Mutating a minibinder against a propanediol utilization protein

The target is a propanediol utilization protein from Rhodobacterales, or possibly one domain of it.

Target sequence: MTHVTVCGHFGEWIQGRLGPSGPVALITLACSAMRVTAPSEDALPFTADQLKRFAADLELDSVTGATRNFALGIGAGGSTATLVAAARAAGYDGTPERLAKSCIAIEGATDPLMFDAPDQHLWASRSGKVIRPMPAPPRAAILGGLWGAPQSTDARDDAFDDVTDLAEAWADATTARDLPRVAALASESARRCTARRGPPDPMADLAHDLGALGMVRAHTGSARGLIFAPGTIPPHGPAALQEAGLKTVLSFETGRA

Starting binder sequence: MSKEEKVEELLKFMEENGFSYGVLPPSEEERKATNLIEFYENGVISDEEFDKRFEKIKEKRKR

Structure prediction before any mutation:
């Protein structure tokens, strides 16, 4: 057995639909603070039949258990990271693309967490395809927390705004290593999501008050974050989030220099 | 009671009793509650097993 760690995410830099009838697509905000480890004695949250089909599809005798350091419903990729960790601990050594399709057979839609650099793909979560590669986002510090009750991802959810314009601009902004522009694109994606599906949250006001470059959110889950240049999170930032009602306030770095 | 309504009842119980959903790492009590939701929503356990485990969580909290 091989010990593995698979990282989750803390929402998405961008998430939406590519055109009025196009696919749901995303660019993941990678988060090493959200971890799944395998093998573990902890049972996986899938039926025996699902796990048998998953293992058989990946040419494995069985998959292992896995444990995570975060709960469901926060928008951190727990379901996908669990399946990836369980497969890899059991000896899966094939392509990430094959693994993604097997995850979709269980989940309906999957995160790109089977890739080494999940934040370098414009990802079609419901088909398990890289629509196009993207440059890594520039280094950023994220000040985040959880807003509201945890909620499960629904693969049938169609409440997505068009983000084709943001995805196209993202390629240029990341090529230029332009963190303020990257943050602005993420903020617009988050704003569209909140306007379409709610719930209302204090993130735009917090971003303004704390001088953040922008904001991010999970689509369905409770993860919310403010984007700062590395080393520039104000000392009062964590307390400000707590006072506004966010729980599990944390900070982490993401992206590449 | 629908599956969604049973899950909402557990979520309400967690909120009313100060469970922190999303804590890193979760406490054993929080872990049991969140696992119960996940297993139930994914069809791993029956309505009866959900009710049984939810009652155990309630009993432990009342102590």
């Amino acid at each position: 057995m091989t010990h593995v760690t698979v990282c989750g995410h803390f929402g998405e830099w961008i998430q939406g639909r590519l055109g009025p009838s196009g696919p749901v697509a995303l660019i993941t905000l990678a988060c090493s603070a959200m971890r799944v480890t395998a093998p573990s004695e902890d049972a996986l949250p899938f039926t025996a039949d699902q796990l048998k089909r998953f293992a058989a599809d990946l040419e494995l005798d069985s998959v292992t258990g896995a444990t995570r350091n975060f709960a469901l419903g926060i928008g951190a990729g727990g379901s996908t990271a669990t399946l990836v960790a369980a497969a890899r601990a059991a000896g899966y050594d094939g392509t990430p693309e094959r693994l993604a399709k097997s995850c979709i057979a269980i989940e309906g839609a999957t995160d790109p967490l089977m890739f080494d650099a999940p934040d370098q793909h414009l990802w079609a979560s419901r088909s398990g395809k890289v629509i196009r590669p993207m440059p890594a986002p520039p280094r950023a510090a994220i000040l985040g927390g959880l807003w509201g009750a945890p909620q499960s991802t629904d693969a049938r959810d169609d409440a997505f705004d068009d983000v084709t314009d943001l995805a196209e601009a993202w390629a240029d902004a990341t090529t230029a290593r332009d963190l303020p522009r990257v943050a602005a694109l993420a903020s617009e994606s988050a704003r569209r999501c909140t306007a379409r599906r709610g719930p209302p949250d204090p993130m735009a006001d917090l971003a303004h008050d704390l001088g953040a470059l922008g904001m991010v959110r999970a689509h369905t889950g409770s993860a919310r974050g403010l984007i700062f240049a590395p080393g520039t999170i104000p000392p009062h930032g964590p307390a400000a989030l707590q006072e506004a009602g966010l729980k599990t306030v944390l900070s982490f770095e993401t992206g590449r220099a | 009671m629908s599956k969604e309504e049973k899950v909402e009842e557990l979520l309400k119980f967690m909120e009313e009793n100060g469970f922190s959903y999303g804590v890193l790492p979760p406490s054993e009590e929080e872990r049991k509650a969140t696992n119960l939701i996940e297993f139930y929503e994914n069809g791993v356990i029956s309505d009866e097993e959900f009710d049984k485990r939810f009652e155990k969580i309630k009993e432990k909290r009342k102590r």

Every structure and every effect on binding described here is a computed prediction, not a measurement.

What does F39->G + N42->D do to predicted affinity? In the binder's second helix, F39 rests against target A43, L44 and P45, and N42 hydrogen bonds to the backbone of that proline.

Result: It reduces it sharply, and the starting design remains the baseline. No reliable bound arrangement emerges. Glycine presumably gives up the hydrophobic contact, while aspartate cannot donate a hydrogen bond as asparagine can.

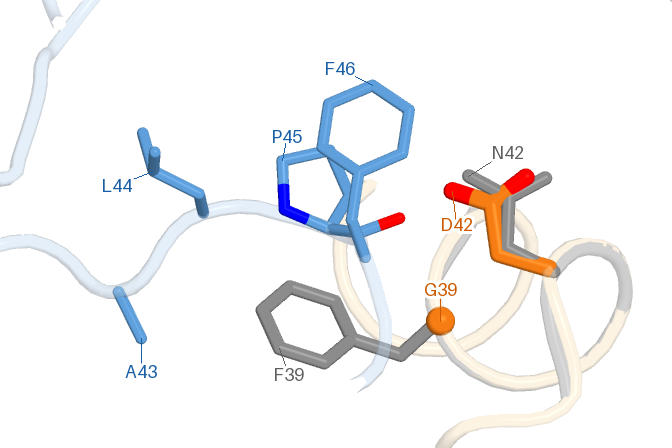
F39->G + N42->D overlaid on the baseline's pose near target A43, L44, P45 and F46, with old side chains gray, new ones orange and target residues blue. The close-ups each come from a single predicted structure, whose polar contacts are dashed; the discussion ignores those that don't recur across predictions.

Is the V23->W + T34->Y design predicted to bind more strongly than the baseline? Binder loop residue V23 grazes target N69, F70 and T248, while T34 in the second helix contacts target A71.

Result: No, about equally, so neither mutation is kept. W23 only brushes target T248, and Y34 touches target A71 and P150. Both positions seem to have room for a large ring.

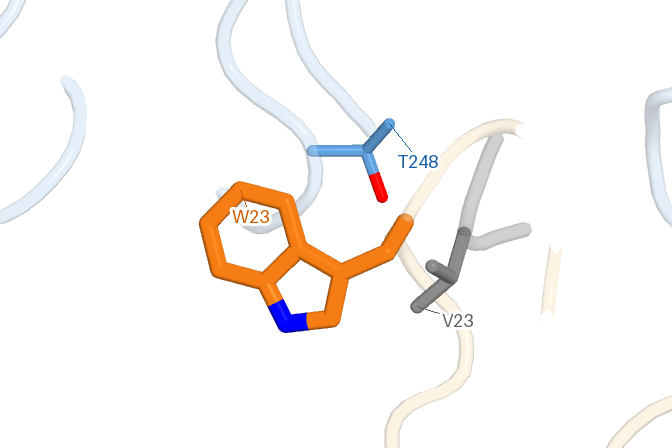
V23->W beside target T248.

How would modelled binding shift with L24->V + E38->W? Binder loop residue L24 lies against target M34, N69 and F70. E38, in the second helix, forms a salt bridge with target R68 and contacts target P45 and L72.

Result: It would likely weaken greatly. The binder cannot be placed with confidence. Valine's shorter reach, the loss of glutamate's charge or tryptophan's bulk could each be responsible.

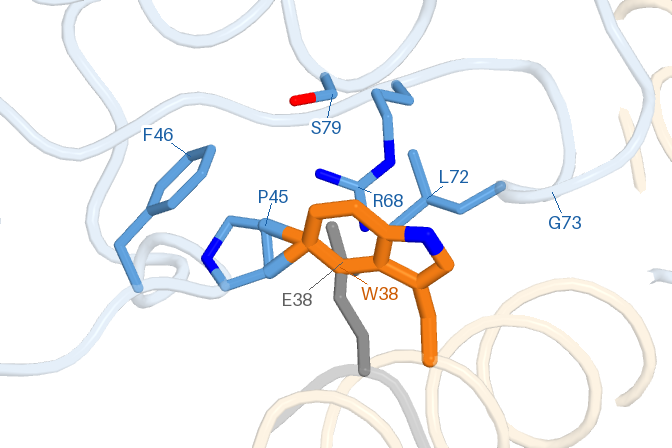
E38->W among target P45, R68, L72 and G73.

What happens to predicted affinity with Y21->M + E38->W? Binder loop residue Y21 leans on target P150, and E38 pairs with target R68.

Result: It falls steeply, again without a dependable pose. The recurrence of E38->W casts suspicion on that mutation, although it is never tested alone.

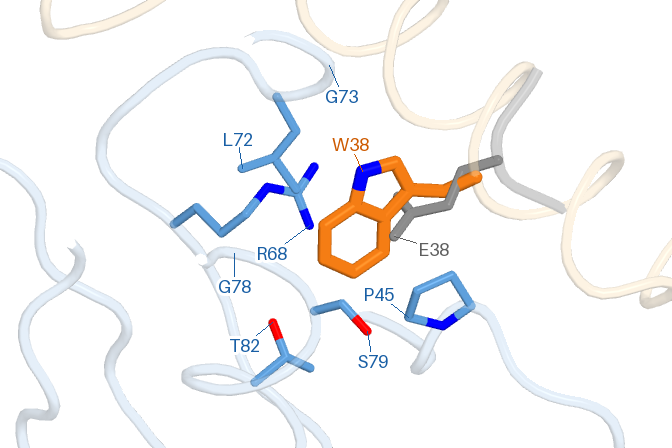
E38->W with target P45, R68, L72 and S79.

Does P26->E + R31->I make a stronger predicted binder? P26, in the binder's loop, lightly touches target N69 and F70, and R31 in the second helix forms a salt bridge with target D42.

Result: No, a much weaker one, with no well-defined complex. Isoleucine cannot make the salt bridge, and removing proline may loosen the loop.

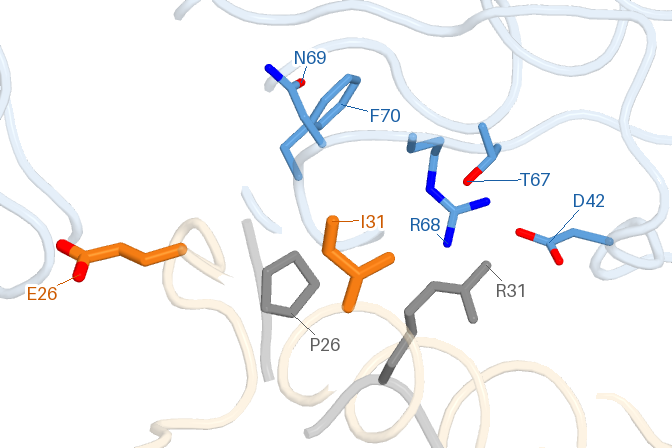
P26->E + R31->I near target D42, T67, N69 and F70.

How would computed binding respond to L24->R + E38->L? Binder L24 sits against target M34, N69 and F70, and E38 offsets the charge of target R68.

Result: It would likely be far weaker, and the binder's placement is uncertain. Plausibly, putting a charge into a largely nonpolar patch while taking one from a salt bridge suits neither site.

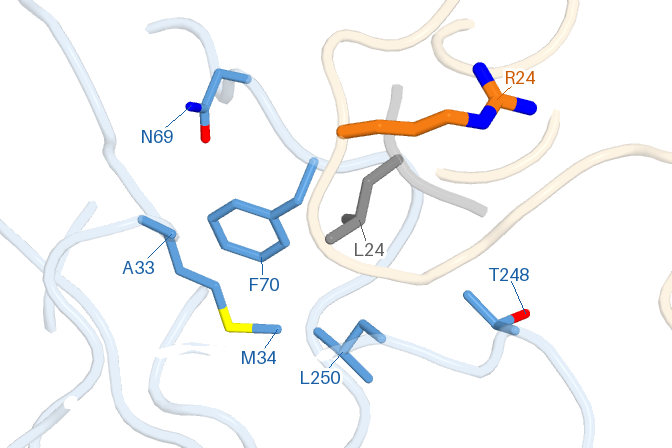
L24->R among target A33, M34, N69 and F70.

What does V23->S + L24->M do to predicted affinity? In the binder's loop, V23 skims target N69, F70 and T248, while L24 makes firmer contact with target M34, N69 and F70.

Result: It raises it greatly, and this design becomes the baseline. S23 remains peripheral, while M24 settles against target A33 and M34. Binder Y21 gains contact with target I74, and P25 with target N69. E38 leaves target P45 and hydrogen bonds to the backbone of target L72. The flexible, unbranched methionine may let the loop seat better, though serine could share the credit.

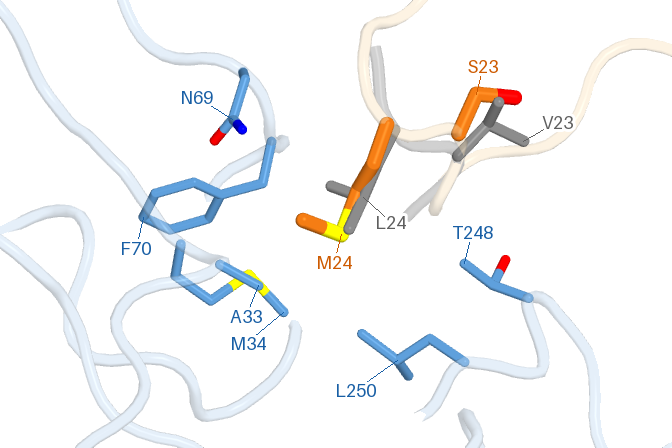
V23->S + L24->M with target A33, M34, N69, F70 and T248.

Is the F39->V + K62->R design expected to bind more tightly than the baseline? Binder F39 covers target A43, L44 and P45, whereas K62 in the third helix has no consistent target contact.

Result: No, it is predicted to be far weaker. V39 hardly reaches that patch, and R62 still has no steady partner. Some contacts form elsewhere, but those of Y21 with target I74, P25 with target N69 and L11 with target P150 disappear. Valine is probably too short here.

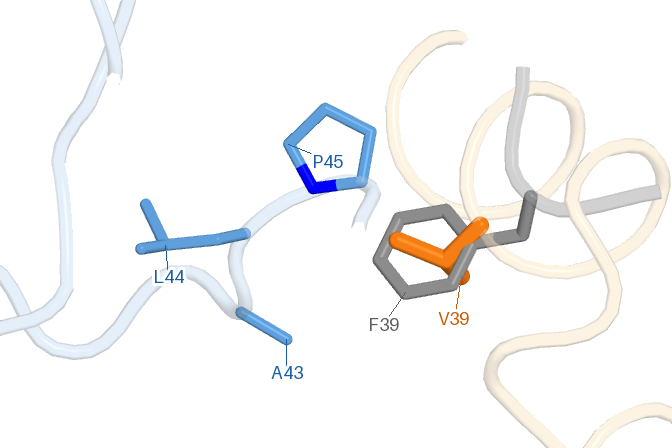
F39->V facing target A43, L44 and P45.

How would modelled binding shift with L11->F + G22->E? L11, in the binder's first helix, contacts target P150, and loop residue G22 just grazes target L146 and T248.

Result: It would probably change little, so the baseline stays. E22 lies along target L146 and K247 and makes a backbone hydrogen bond to target T248, while F11 largely withdraws from target P150. The gains and losses may cancel.

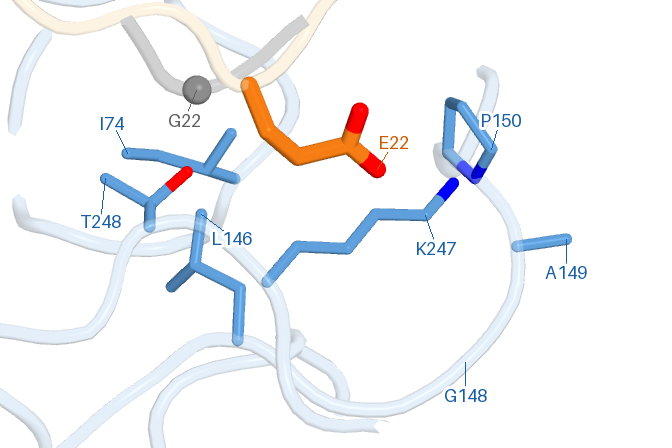
G22->E near target L146, P150, K247 and T248.

What is the predicted effect of E38->Y + F39->Y on affinity? Binder E38 engages target R68 and the backbone of target L72, and F39 rests on target A43, L44 and P45.

Result: A large reduction. Y38 touches target P45, L72 and G73 but makes neither the salt bridge nor the hydrogen bond. Y39 retains only target P45, and binder N42 loses its hydrogen bond. Aromatic contact apparently does not replace these polar interactions.

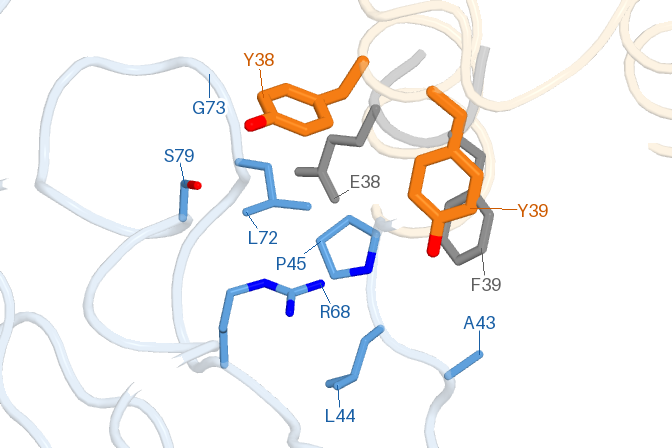
E38->Y + F39->Y among target A43, P45, R68 and L72.

Is M24->N + F39->S a stronger predicted binder than the baseline? Binder M24 contacts target A33 and M34, and F39 contacts target A43, L44 and P45.

Result: No, far weaker, with no trustworthy pose. Small polar side chains probably serve these hydrophobic patches poorly, though the two effects cannot be separated.

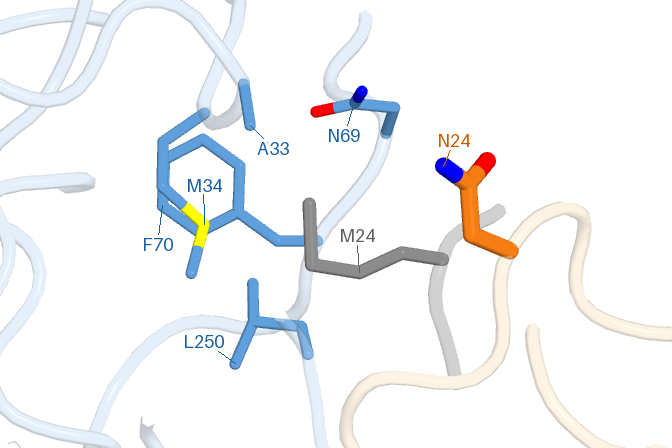
M24->N overlaid on the baseline's pose near target A33, M34, F70 and L250.

How would computed binding change with P25->L + T34->N? Binder loop residue P25 touches target N69, and T34 touches target A71.

Result: It would probably strengthen, and both mutations join the baseline. L25 contacts target M34 and forms a backbone-to-backbone hydrogen bond with target N69, while N34 stays on target A71. S23 now pairs its backbone with that of target A71, and M24 reaches target F10 and F70, although binder L11 and Y21 lose some contacts. Unlike proline, leucine has a backbone NH, which may help the loop pair with the target like a short strand.

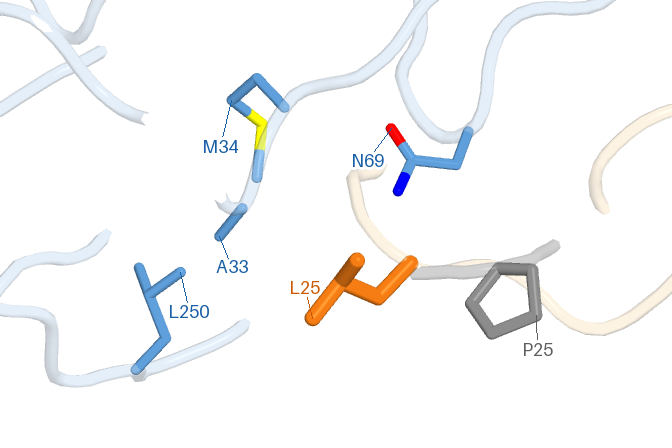
P25->L beside target A33, M34, N69 and L250.

What does G22->L + N42->Y do to predicted affinity? Binder G22 makes faint contact with target A71, I74, L146 and P150, and N42 hydrogen bonds to the backbone of target P45.

Result: It reduces it severely, leaving no credible docked arrangement. Tyrosine probably cannot reproduce asparagine's hydrogen bond. Leucine might also crowd the loop, but the earlier tolerance of glutamate suggests that position 22 need not be glycine.

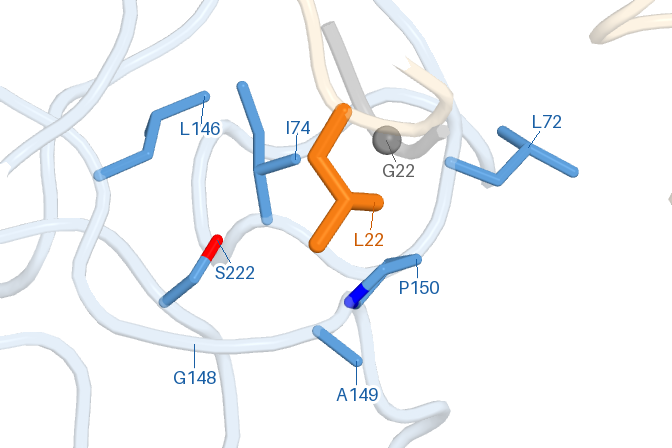
G22->L overlaid on the baseline's pose near target I74, L146 and P150.

Is the N35->V + F39->L design predicted to bind more strongly? In the binder's second helix, N35 hydrogen bonds to target R68, and F39 lies over target A43, L44 and P45.

Result: Yes, and it becomes the baseline. V35 only brushes target R68, and L39 holds on to target A43 and P45. Leucine, being longer than valine, may preserve enough of that packing, but the contacts do not explain the improvement.

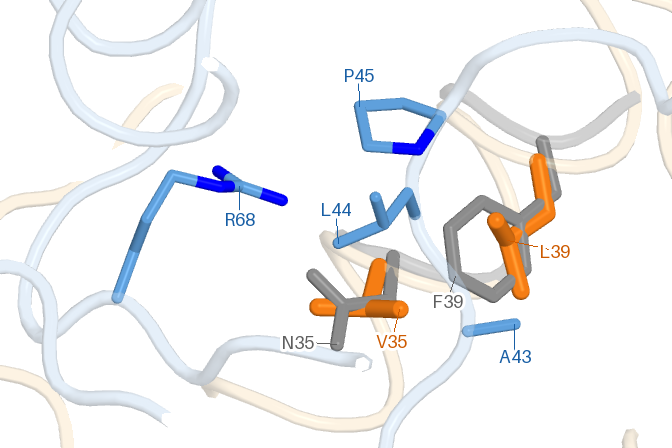
N35->V + F39->L with target A43, L44, P45 and R68.

How would modelled binding shift with R31->L + N42->V? Binder R31 forms a salt bridge with target D42 and contacts target T67, while N42 bonds to the backbone of target P45.

Result: It would likely weaken greatly. L31 scarcely meets target R68 and F70, and V42 sits against target P45 and F46 without a hydrogen bond. The new nonpolar contact seems a poor trade for the lost polar links.

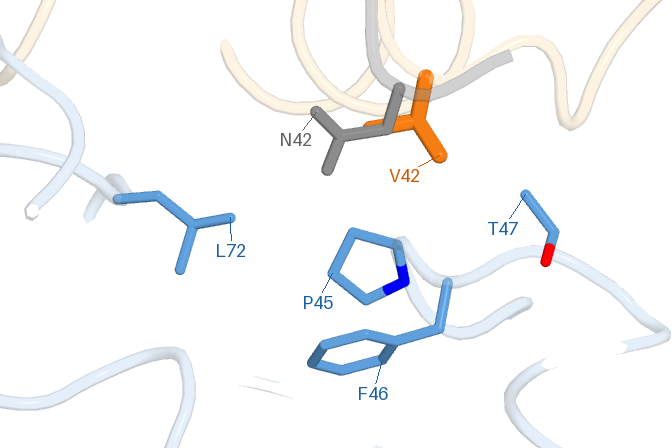
N42->V near target P45, F46, T47 and L72.

What does E38->R + V44->M do to predicted affinity? Binder E38 pairs with target R68 and bonds to the backbone of target L72. V44, in the loop after the second helix, touches target P45 and F46.

Result: It lowers it sharply, and no convincing pose is found. Arginine would probably be repelled by target R68, though the longer methionine may also contribute.

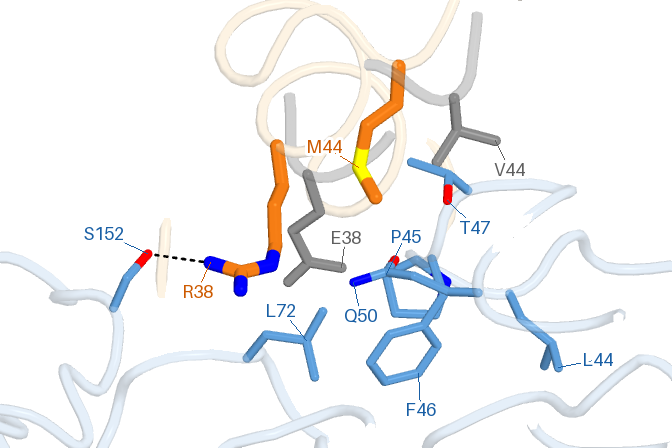
E38->R + V44->M near target P45, F46, T47 and L72.

The best design overall carries V23->S + L24->M + P25->L + T34->N + N35->V + F39->L. It is predicted to bind far better than the starting design, through a confidently modelled interface.

Final binder sequence: MSKEEKVEELLKFMEENGFSYGSMLPSEEERKANVLIELYENGVISDEEFDKRFEKIKEKRKR

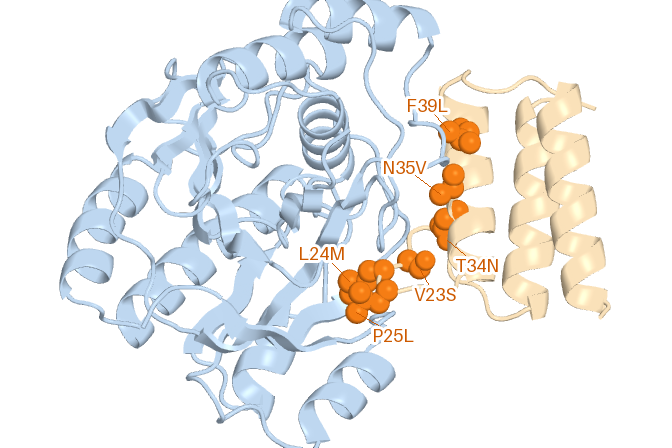
The whole final complex, with the target pale blue, the binder pale orange and side chains that differ from the start as orange spheres.

The predictions favor a binder that holds this target with a loop and the helix that follows it. Because the mutations come in pairs, preferences at single positions are inferences. In the loop, position 24 suits a long, flexible, nonpolar side chain: methionine ends up among target F10, M34, F70, I74, G145, L146, T248 and L250. On either side, binder S23 and L25 pair their backbones with target A71 and N69, and the leucine also covers target M34. Binder Y21 and P26 add contacts with target P150 and N69.

Along the helix, the predictions favor arginine at 31 for target D42, glutamate at 38 for target R68 and the L72 backbone, and asparagine at 42 for the backbone of target P45. Position 39 suits a hydrophobic residue that reaches target A43 and P45, such as leucine or phenylalanine, with binder V44 nearby on target P45 and F46. Binder positions 23 and 34 tolerate quite different side chains.

The changes to avoid, each seen only in designs predicted to bind far worse, are valine, asparagine or arginine at binder position 24, a small residue or tyrosine at 39, and replacements that give up the polar interactions of R31, E38 or N42.